# Minibinder design against an Apea-like HEPN domain-containing protein

The target is an Apea-like HEPN domain-containing protein from a Chloroflexota bacterium.

Target sequence: MVWINYKIFTKTWLQRAERGKEYIDDGDRFISLWIAFNGWMKGKFGEAVKDSTLVKRVKESGEIQQKFEDMKNNERFVALLKKLSKYTVTDMRYPNDSCRSKGYGGNLASLMDVIYQVRCNLFHGRKDVEGDQKDIELVSLSYQILLLLLKECLGSQRGAKPLLQKLPLPLSKGKGIQGIGLII

Starting binder sequence: NLSNWKKVSPKDVDPEIIKSVLEKAGVDPKDVAKLEIFAHKNFLVFAIKTKDGDPYVAIVMQLPDGELVGWVQDYDGTDEEFKFFVKKIMKLLQ

This is the structural model for those sequences.
């Protein structure tokens, strides 16, 4: 059983995030993108590593730091970062503690702090993107910035088998080798 | 609406798949307190709770050539938040 192919998993979830118009919610698009990004981070830094540690490894990576600096030549990326800099993200576990709020400060580390805090708030159901315009904009900006960053980190997928040719067959009802295993 | 997902007994899932999910979570099988498995299309979704109360969600996806790929995510939240997050994952996979 081939278990570890985070490149395929990442690409699958990236495609879902980009094609997810039918699933509508900006929070759901961000969650799908985060799953893709998490798959990539696990492929790079270790499979049994918690999200908080993976994000720390991203912040400490000289390779990723260089990619981030190179992206400052991209006008769209810079425009998104400038918009993000107008906001702070509340830590919704401690909403009255402004010292725990995260803001983009011009570097990769502060960017990742903002994006990770948006992920934490959404994963815990503590933020609803329907009723607060600030939260809607923060999620949309975080989505677009993370999308561009992830694509830069993936770089060229040269020579890889096309993921769409391997992408999912329905797991039909029926029995695998072990009865009703994976298929149902 | 998650009506197309079927809850399956762990007894009906290939033990090697369950073993692989637990290895990727870093969870000893003896430390598992609760294991729920849901199936739809080419996906299995696992909701795992350890005896220490640590929750994990996993996705196992079958590729067109029959190979399996998986993803495991640790979760830090209440039982009610975890149930909601598992359902969110299942909804995203529809």
């Amino acid at each position: 059983m081939v278990w570890i192919n985070y490149k395929i998993f990442t690409k699958t979830w990236l495609q879902r995030a980009e094609r997810g118009k039918e699933y509508i919610d900006d929070g759901d698009r961000f969650i799908s993108l985060w799953i893709a990004f998490n798959g990539w981070m696990k492929g790079k830094f270790g499979e049994a590593v918690k999200d908080s540690t993976l994000v720390k490894r991203v912040k400490e990576s000289g390779e990723i730091q260089q990619k981030f600096e190179d992206m400052k030549n991209n006008e769209r990326f810079v425009a998104l970062l400038k918009k993000l800099s107008k906001y702070t993200v509340t830590d919704m576990r401690y909403p009255n503690d402004s010292c725990r709020s995260k803001g983009y400060g011009g570097n990769l580390a502060s960017l990742m702090d903002v994006i990770y805090q948006v992920r934490c708030n959404l994963f815990h159901g503590r933020k609803d993107v329907e009723g607060d315009q600030k939260d809607i904009e923060l999620v949309s900006l975080s989505y677009q910035i993370l999308l561009l960053l992830l694509k830069e980190c993936l770089g060229s997928q040269r020579g890889a088998k096309p993921l769409l040719q391997k992408l999912p067959l329905p797991l039909s009802k029926g029995k695998g080798i072990q009865g009703i295993g994976l298929i149902i | 609406n998650l009506s197309n997902w079927k809850k399956v007994s762990p007894k009906d899932v290939d033990p090697e798949i369950i073993k692989s999910v637990l290895e990727k979570a870093g969870v000893d099988p003896k430390d598992v307190a609760k294991l729920e498995i849901f199936a739809h299309k080419n996906f299995l979704v696992f909701a795992i709770k350890t005896k220490d109360g640590d929750p994990y969600v996993a996705i196992v996806m079958q590729l067109p050539d029959g190979e399996l790929v998986g993803w495991v995510q640790d979760y830090d939240g209440t039982d009610e938040e975890f149930k909601f997050f598992v359902k969110k994952i299942m909804k995203l996979l529809q």

All structures and mutation effects described here are computed predictions, not measurements.

## 1. M61G + F85K

With M61G + F85K, predicted binding deteriorates sharply relative to the starting design, which remains the baseline (the best design so far). The binder's Met61, on strand 3, rests against target Thr12, and its Phe85, on helix 2, against target Phe123. The variant cannot be placed reliably, so its contacts are unknown. Removing one nonpolar side chain and replacing another with a charge probably undermines packing, though their shares of the loss cannot be separated.

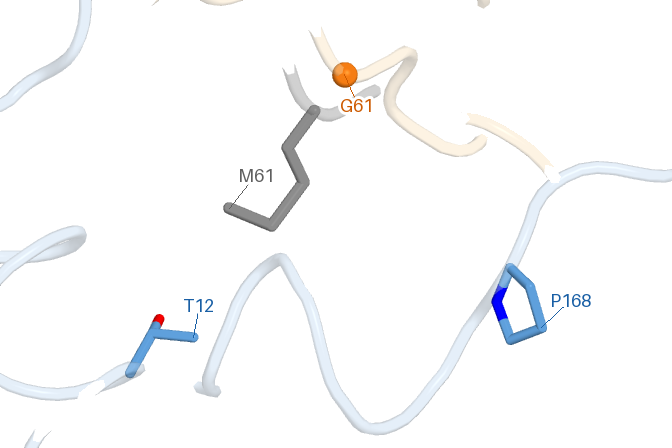
M61G beside target Thr12 and Pro168, with the old side chain in gray, the new one in orange and target residues in blue. Throughout, dashed lines are the polar contacts of just the one model drawn; the text counts only contacts that most of the models share.

## 2. E16A + L92H

The modeled complex suggests that E16A + L92H loosens binding, and the pair is dropped. Binder Glu16, on helix 1, only grazes target Met1, and alanine makes no lasting contact. Binder Leu92, on helix 2, lies against target Trp13, Asp28 and Ile31. Histidine adds hydrogen bonds to target Asp28 and Ser32 but gives up Ile31, while binder Gln73 leaves target Phe123. The new polar bonds may not repay the lost nonpolar packing.

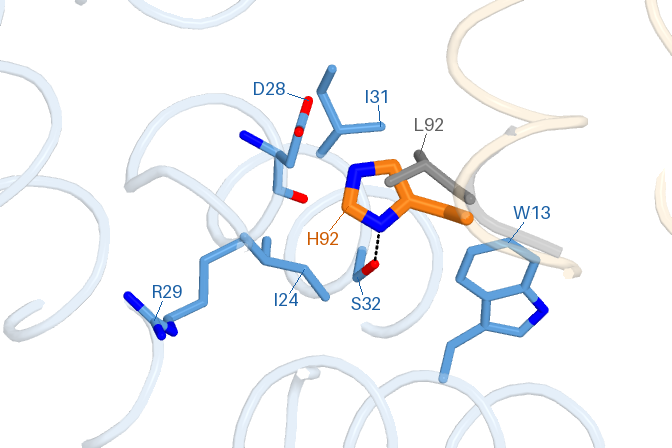
L92H among target Trp13, Asp28, Ile31 and Ser32.

## 3. M61K

M61K is a predicted loss for binding, so the baseline stands. Where the binder's methionine sits against target Thr12, lysine only brushes that residue and target Ile177, and the binder moves. As in step 1, losing Met61 accompanies a worse result, suggesting that this strand position needs a sizable uncharged side chain.

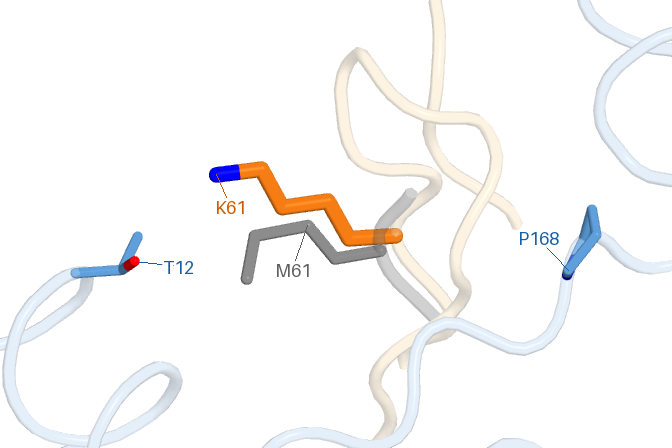
M61K near target Thr12 and Pro168.

## 4. V21F + I89V

The V21F + I89V variant shows about the same predicted binding and is not kept. Binder Val21, on helix 1, contacts target Trp3, and binder Ile89, on helix 2, just reaches target Ile35. Neither replacement holds a contact. The binder shifts and sheds further packing against target Met1 and Trp3, so this particular hold on the target's N-terminus appears dispensable.

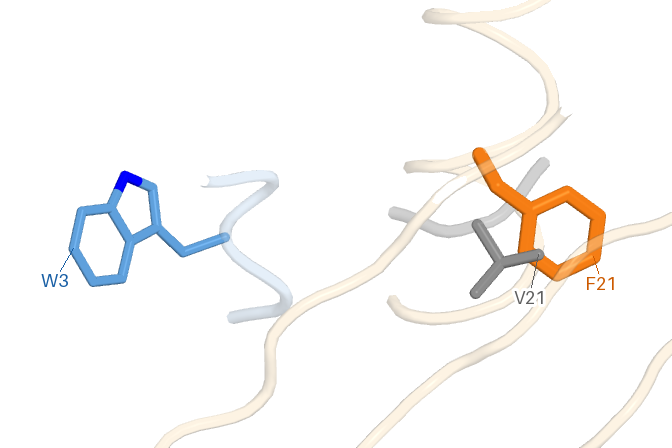
V21F beside target Trp3.

## 5. Q73R

Relative to the baseline, Q73R makes predicted binding deteriorate greatly, and it is discarded. Binder Gln73, on strand 4, hydrogen-bonds to target Asp51 and leans on target Phe123. Arginine forms a salt bridge with that aspartate but brings its positive charge close to target Arg119. The binder moves, and helix 1 loses contacts with target Met1 and Trp3. Repulsion and added length plausibly outweigh the salt bridge.

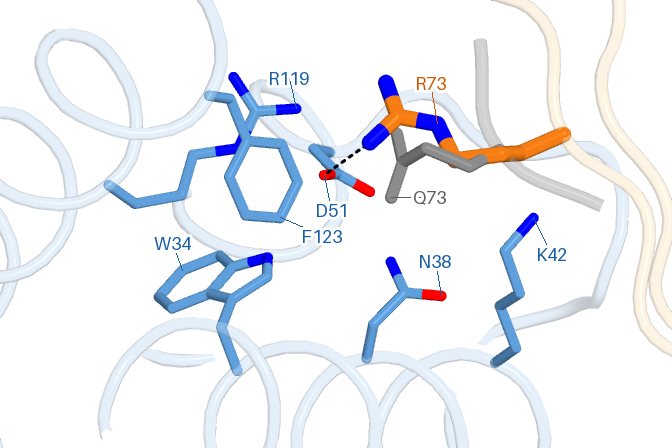
Q73R with target Asp51, Arg119 and Phe123.

## 6. P64M + L68M

Modeling suggests that P64M + L68M leaves binding essentially unchanged, and the baseline stays. Binder Pro64, in a loop, touches target Gln165, Leu167 and Leu169, whereas methionine retains only the last. On strand 4, binder position 68 trades target Met1 for Ile180. Both positions stay nonpolar and still find a partner, which may explain the even result.

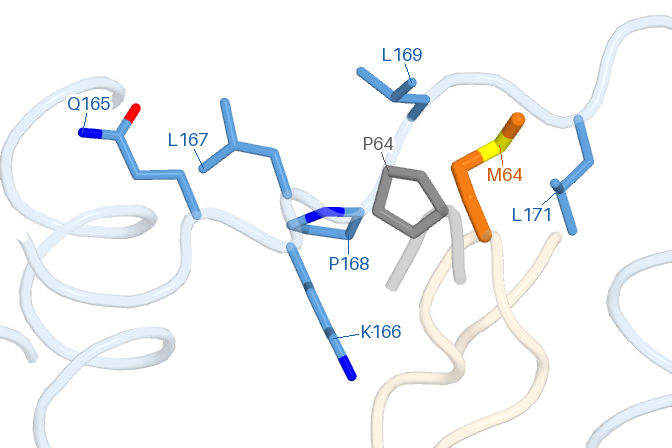
P64M alongside target Gln165, Leu167 and Leu169.

## 7. E16K + E81D

E16K + E81D is predicted to be binding-neutral and is not carried forward. Lysine at binder position 16 has no stable partner on the target. On helix 2, binder Asp81 does what glutamate does, touching target His124 and forming a salt bridge with target Arg126. The shorter acid evidently still spans the gap.

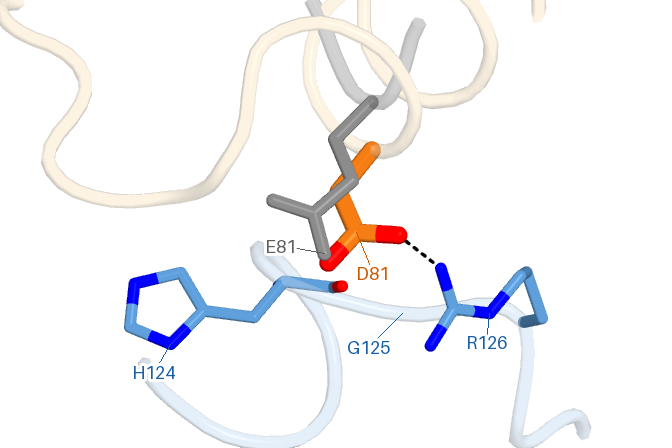
E81D near target His124 and Arg126.

## 8. P15F + Y75Q

The P15F + Y75Q variant shows little change in computed binding, leaving the baseline in place. Binder position 15, on helix 1, makes no lasting target contact either way. In a binder loop, Tyr75 lies against target Phe123 and His124 and hydrogen-bonds to the Phe123 backbone, while glutamine merely skims target Arg119 and Phe123. The binder resettles, bringing its Val60 onto target Met1 and its Ile89 onto target Ile35, which may compensate.

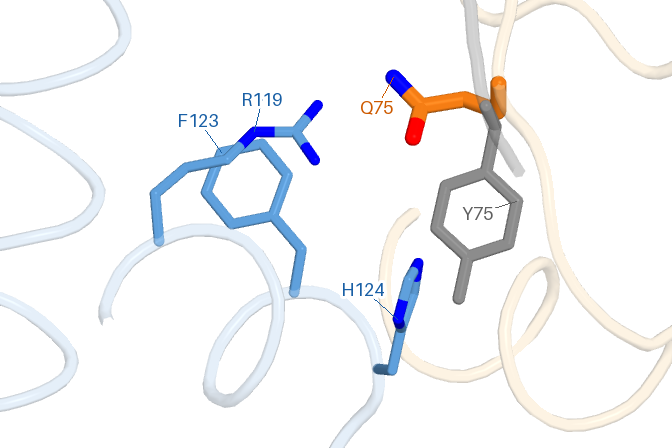
Y75Q with target Arg119, Phe123 and His124.

## 9. I17T + K24I

With I17T + K24I, predicted binding improves, and this variant becomes the baseline. Both mutations are on helix 1. Binder position 17 moves from target Met1 to Val2. Binder Lys24 contacts target Trp3 and forms a salt bridge with target Glu47, whereas isoleucine sits against target Val2 and Ile4.

As the binder shifts, its Ser20, Val60 and Leu68 also gather around target Val2. This largely nonpolar cluster may be worth more than the salt bridge, although neither mutation is tested alone.

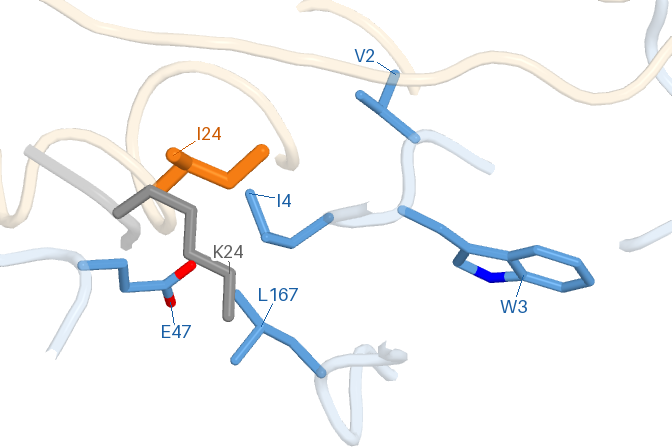
K24I near target Val2, Trp3, Ile4 and Glu47.

## 10. D12K + E16N

The modeled complex suggests that D12K + E16N does not appreciably change binding, so neither mutation is kept. Binder Asp12, in a loop, faintly touches target Ile183, and lysine loses that touch. Binder position 16 has no consistent contact before or after. Charge seems to matter little at these peripheral sites.

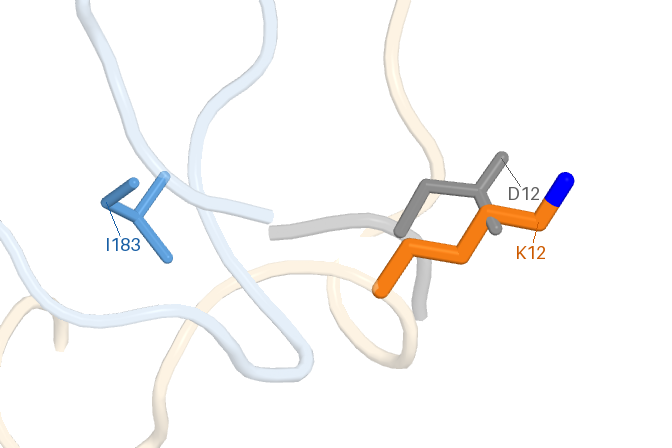
D12K beside target Ile183.

## 11. L92M

L92M is a loss for predicted binding, and leucine stays. Methionine preserves the packing against target Trp13, Tyr23, Asp28 and Ile31 and the backbone hydrogen bond to target Arg16, and it also reaches target Ser32. However, the binder moves and its Lys91 loses a salt bridge to target Asp28. Nonpolar character alone seems insufficient here, and branched leucine may fit better than a longer, more flexible chain.

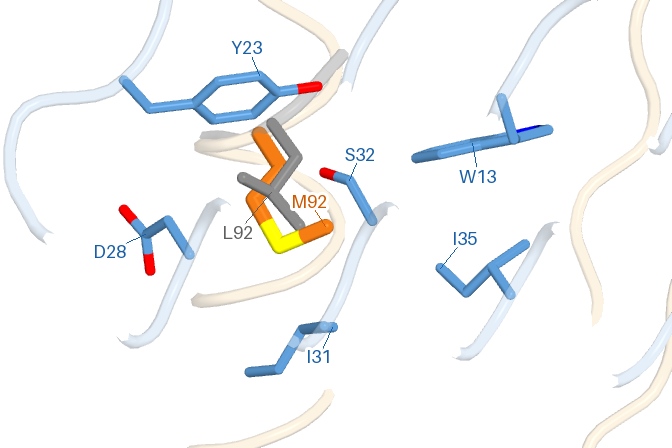
L92M among target Trp13, Tyr23, Asp28, Ile31 and Ser32.

## 12. F43N

The F43N variant shows improved predicted binding and becomes the baseline. Binder position 43, on strand 2, makes only glancing contact with target Arg16, whether it holds the large aromatic ring or the small polar amide. Elsewhere, binder Val69 loses its packing against target Asn5 and Phe9. These contacts do not explain the gain.

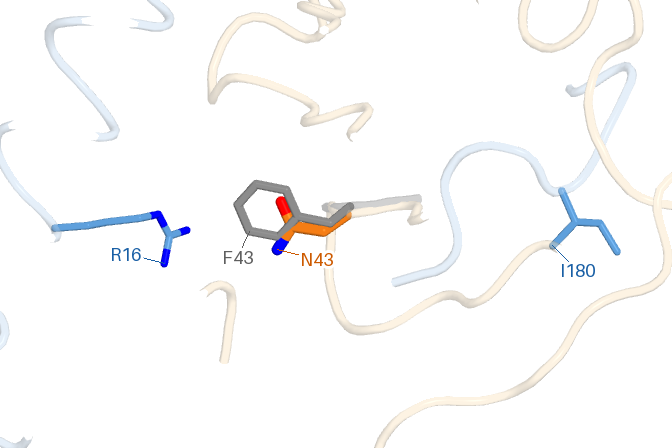
F43N near target Arg16 and Ile180.

## 13. D76E + L92R

With D76E + L92R, predicted binding falls far below the baseline, and the pair is rejected. In a binder loop, Asp76 hydrogen-bonds to target His124 and, through its backbone, to target Arg93; glutamate engages only the histidine. Binder Arg92 gains a hydrogen bond to target Ser32 but loses leucine's packing against target Tyr23 and Ile31, and the binder shifts. A long, charged side chain probably suits this partly nonpolar site poorly, consistent with the preference for leucine in steps 2 and 11, though D76E may contribute.

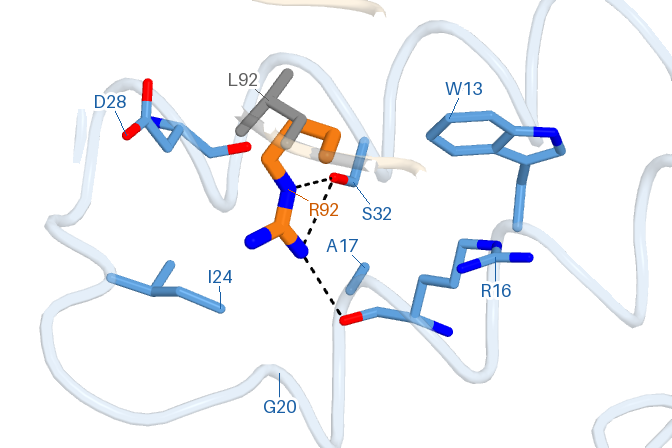
L92R with target Trp13, Arg16, Ile24, Asp28 and Ser32.

## 14. N42G + Q94M

Modeling suggests that N42G + Q94M neither tightens nor loosens binding, and the baseline is retained. Both are binder loop positions: Asn42 has no regular target partner at this stage, and Gln94 only grazes target Arg16. Neither replacement engages the target. A few contacts lapse elsewhere while binder Tyr75 gains packing against target Phe123, with no clear net effect.

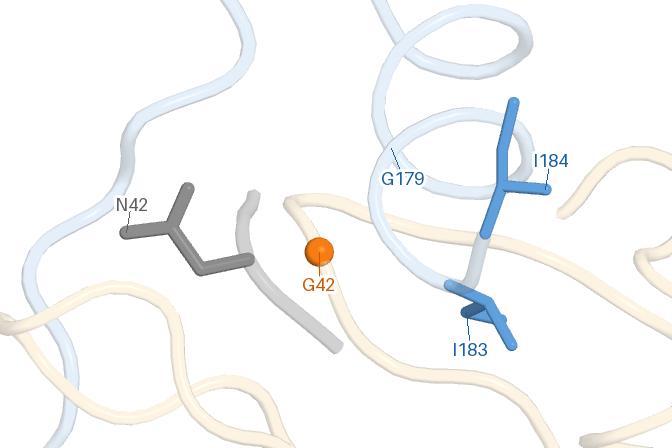
N42G near target Gly179, Ile183 and Ile184.

## 15. E23R

E23R is binding-neutral in the prediction and is not adopted. Binder Glu23, on helix 1, has no stable target contact, while arginine forms a salt bridge with target Glu47. The binder also shifts, losing hydrogen bonds from its Ser20 to target Val2 and from its Asp76 to target Arg93. These losses may cancel the benefit of pairing the charges.

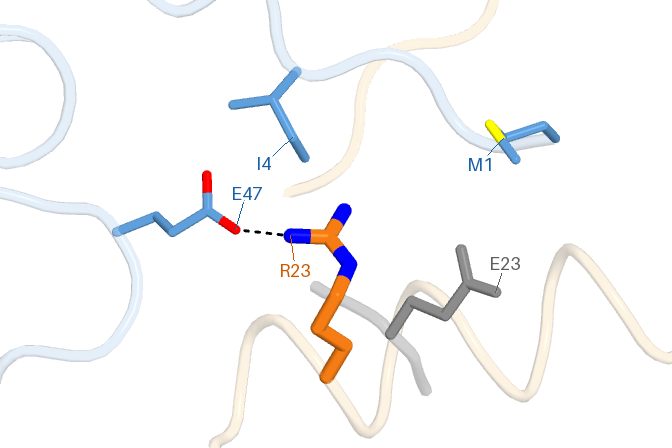
E23R with target Met1, Ile4 and Glu47.

## 16. V69L + G70I

The V69L + G70I variant shows stronger predicted binding and becomes the baseline. On strand 4, binder Val69 and Gly70 hardly reach the target's N-terminal residues. Leucine now meets target Ile8 and Phe9, and isoleucine meets target Ile4. The binder adjusts, bringing its Leu44 onto target Ile177 while its Met61 leaves target Phe9. The larger nonpolar side chains probably fill underused space, but their individual contributions are unresolved.

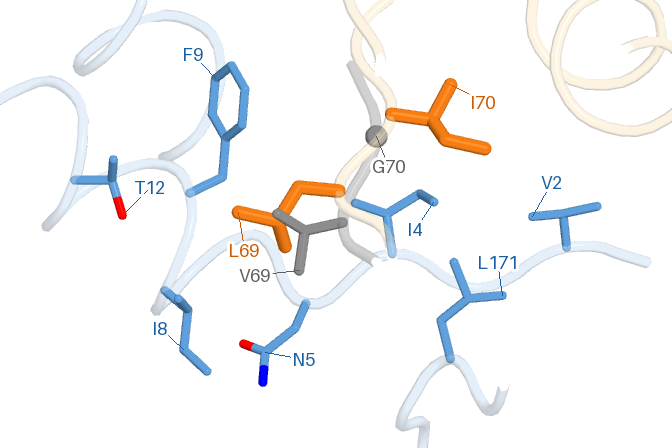
V69L + G70I beside target Val2, Ile4, Ile8 and Phe9.

## 17. Y75F

With Y75F, predicted binding stays about level with the baseline, so tyrosine is retained. Phenylalanine in this binder loop keeps the ring against target Phe123 and His124 but lacks the hydroxyl that bonds to the Phe123 backbone. Together with step 8, this suggests that the hydrogen bond contributes little.

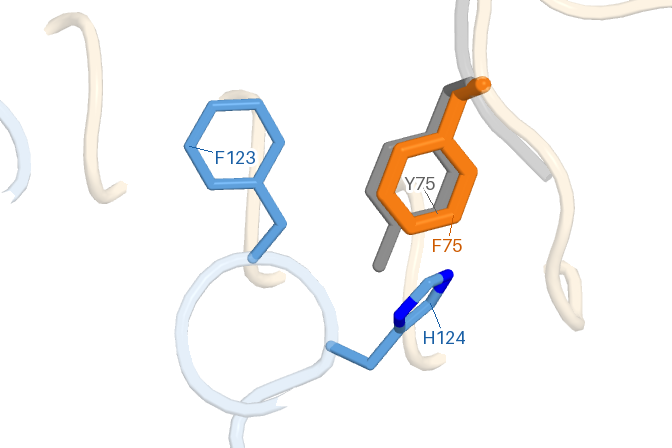
Y75F beside target Phe123 and His124.

## Final design

The best design comes from step 16 and carries I17T + K24I + F43N + V69L + G70I. Its predicted binding is far better than that of the starting design, and its interface is modeled with confidence.

Final binder sequence: NLSNWKKVSPKDVDPETIKSVLEIAGVDPKDVAKLEIFAHKNNLVFAIKTKDGDPYVAIVMQLPDGELLIWVQDYDGTDEEFKFFVKKIMKLLQ

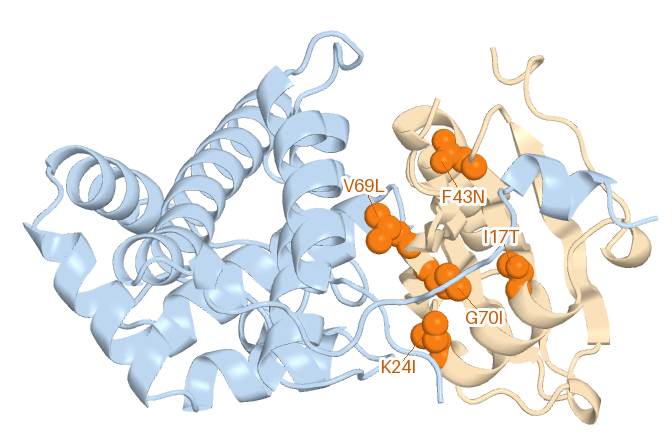
The whole final complex, with the target in pale blue, the binder in pale orange and side chains that differ from the start as orange spheres.

## What this target wants from a binder

The predictions favor nonpolar coverage of target Val2, Ile4, Ile8 and Phe9, supplied by binder Ile24, Leu69 and Ile70. Thr17 arrives together with Ile24, so its own value is unknown, and binder Asn43 is favored over phenylalanine for no evident reason.

Around target Trp13, the binder presents Ile59, Met61, Leu92 and Leu93. Methionine at 61 and leucine at 92 fare better than every variant that replaces them. Near target Phe123, neutral glutamine at binder position 73 is strongly favored over arginine, and binder Phe85 is worth keeping, although it is never changed alone. Binder Trp71 contacts target Phe9, Ile35 and Asn38 but is untested. Salt bridges link binder Asp76, Glu81 and Lys88 to target Arg93, Arg126 and Asp28, respectively, and either acid appears to serve at 81.

The predictions argue against positive charge at binder positions 61 and 73, and probably at 85 and 92. They also discourage trading nonpolar packing for extra hydrogen bonds, and they offer little reward for changing peripheral charges at binder positions 12, 16 and 23.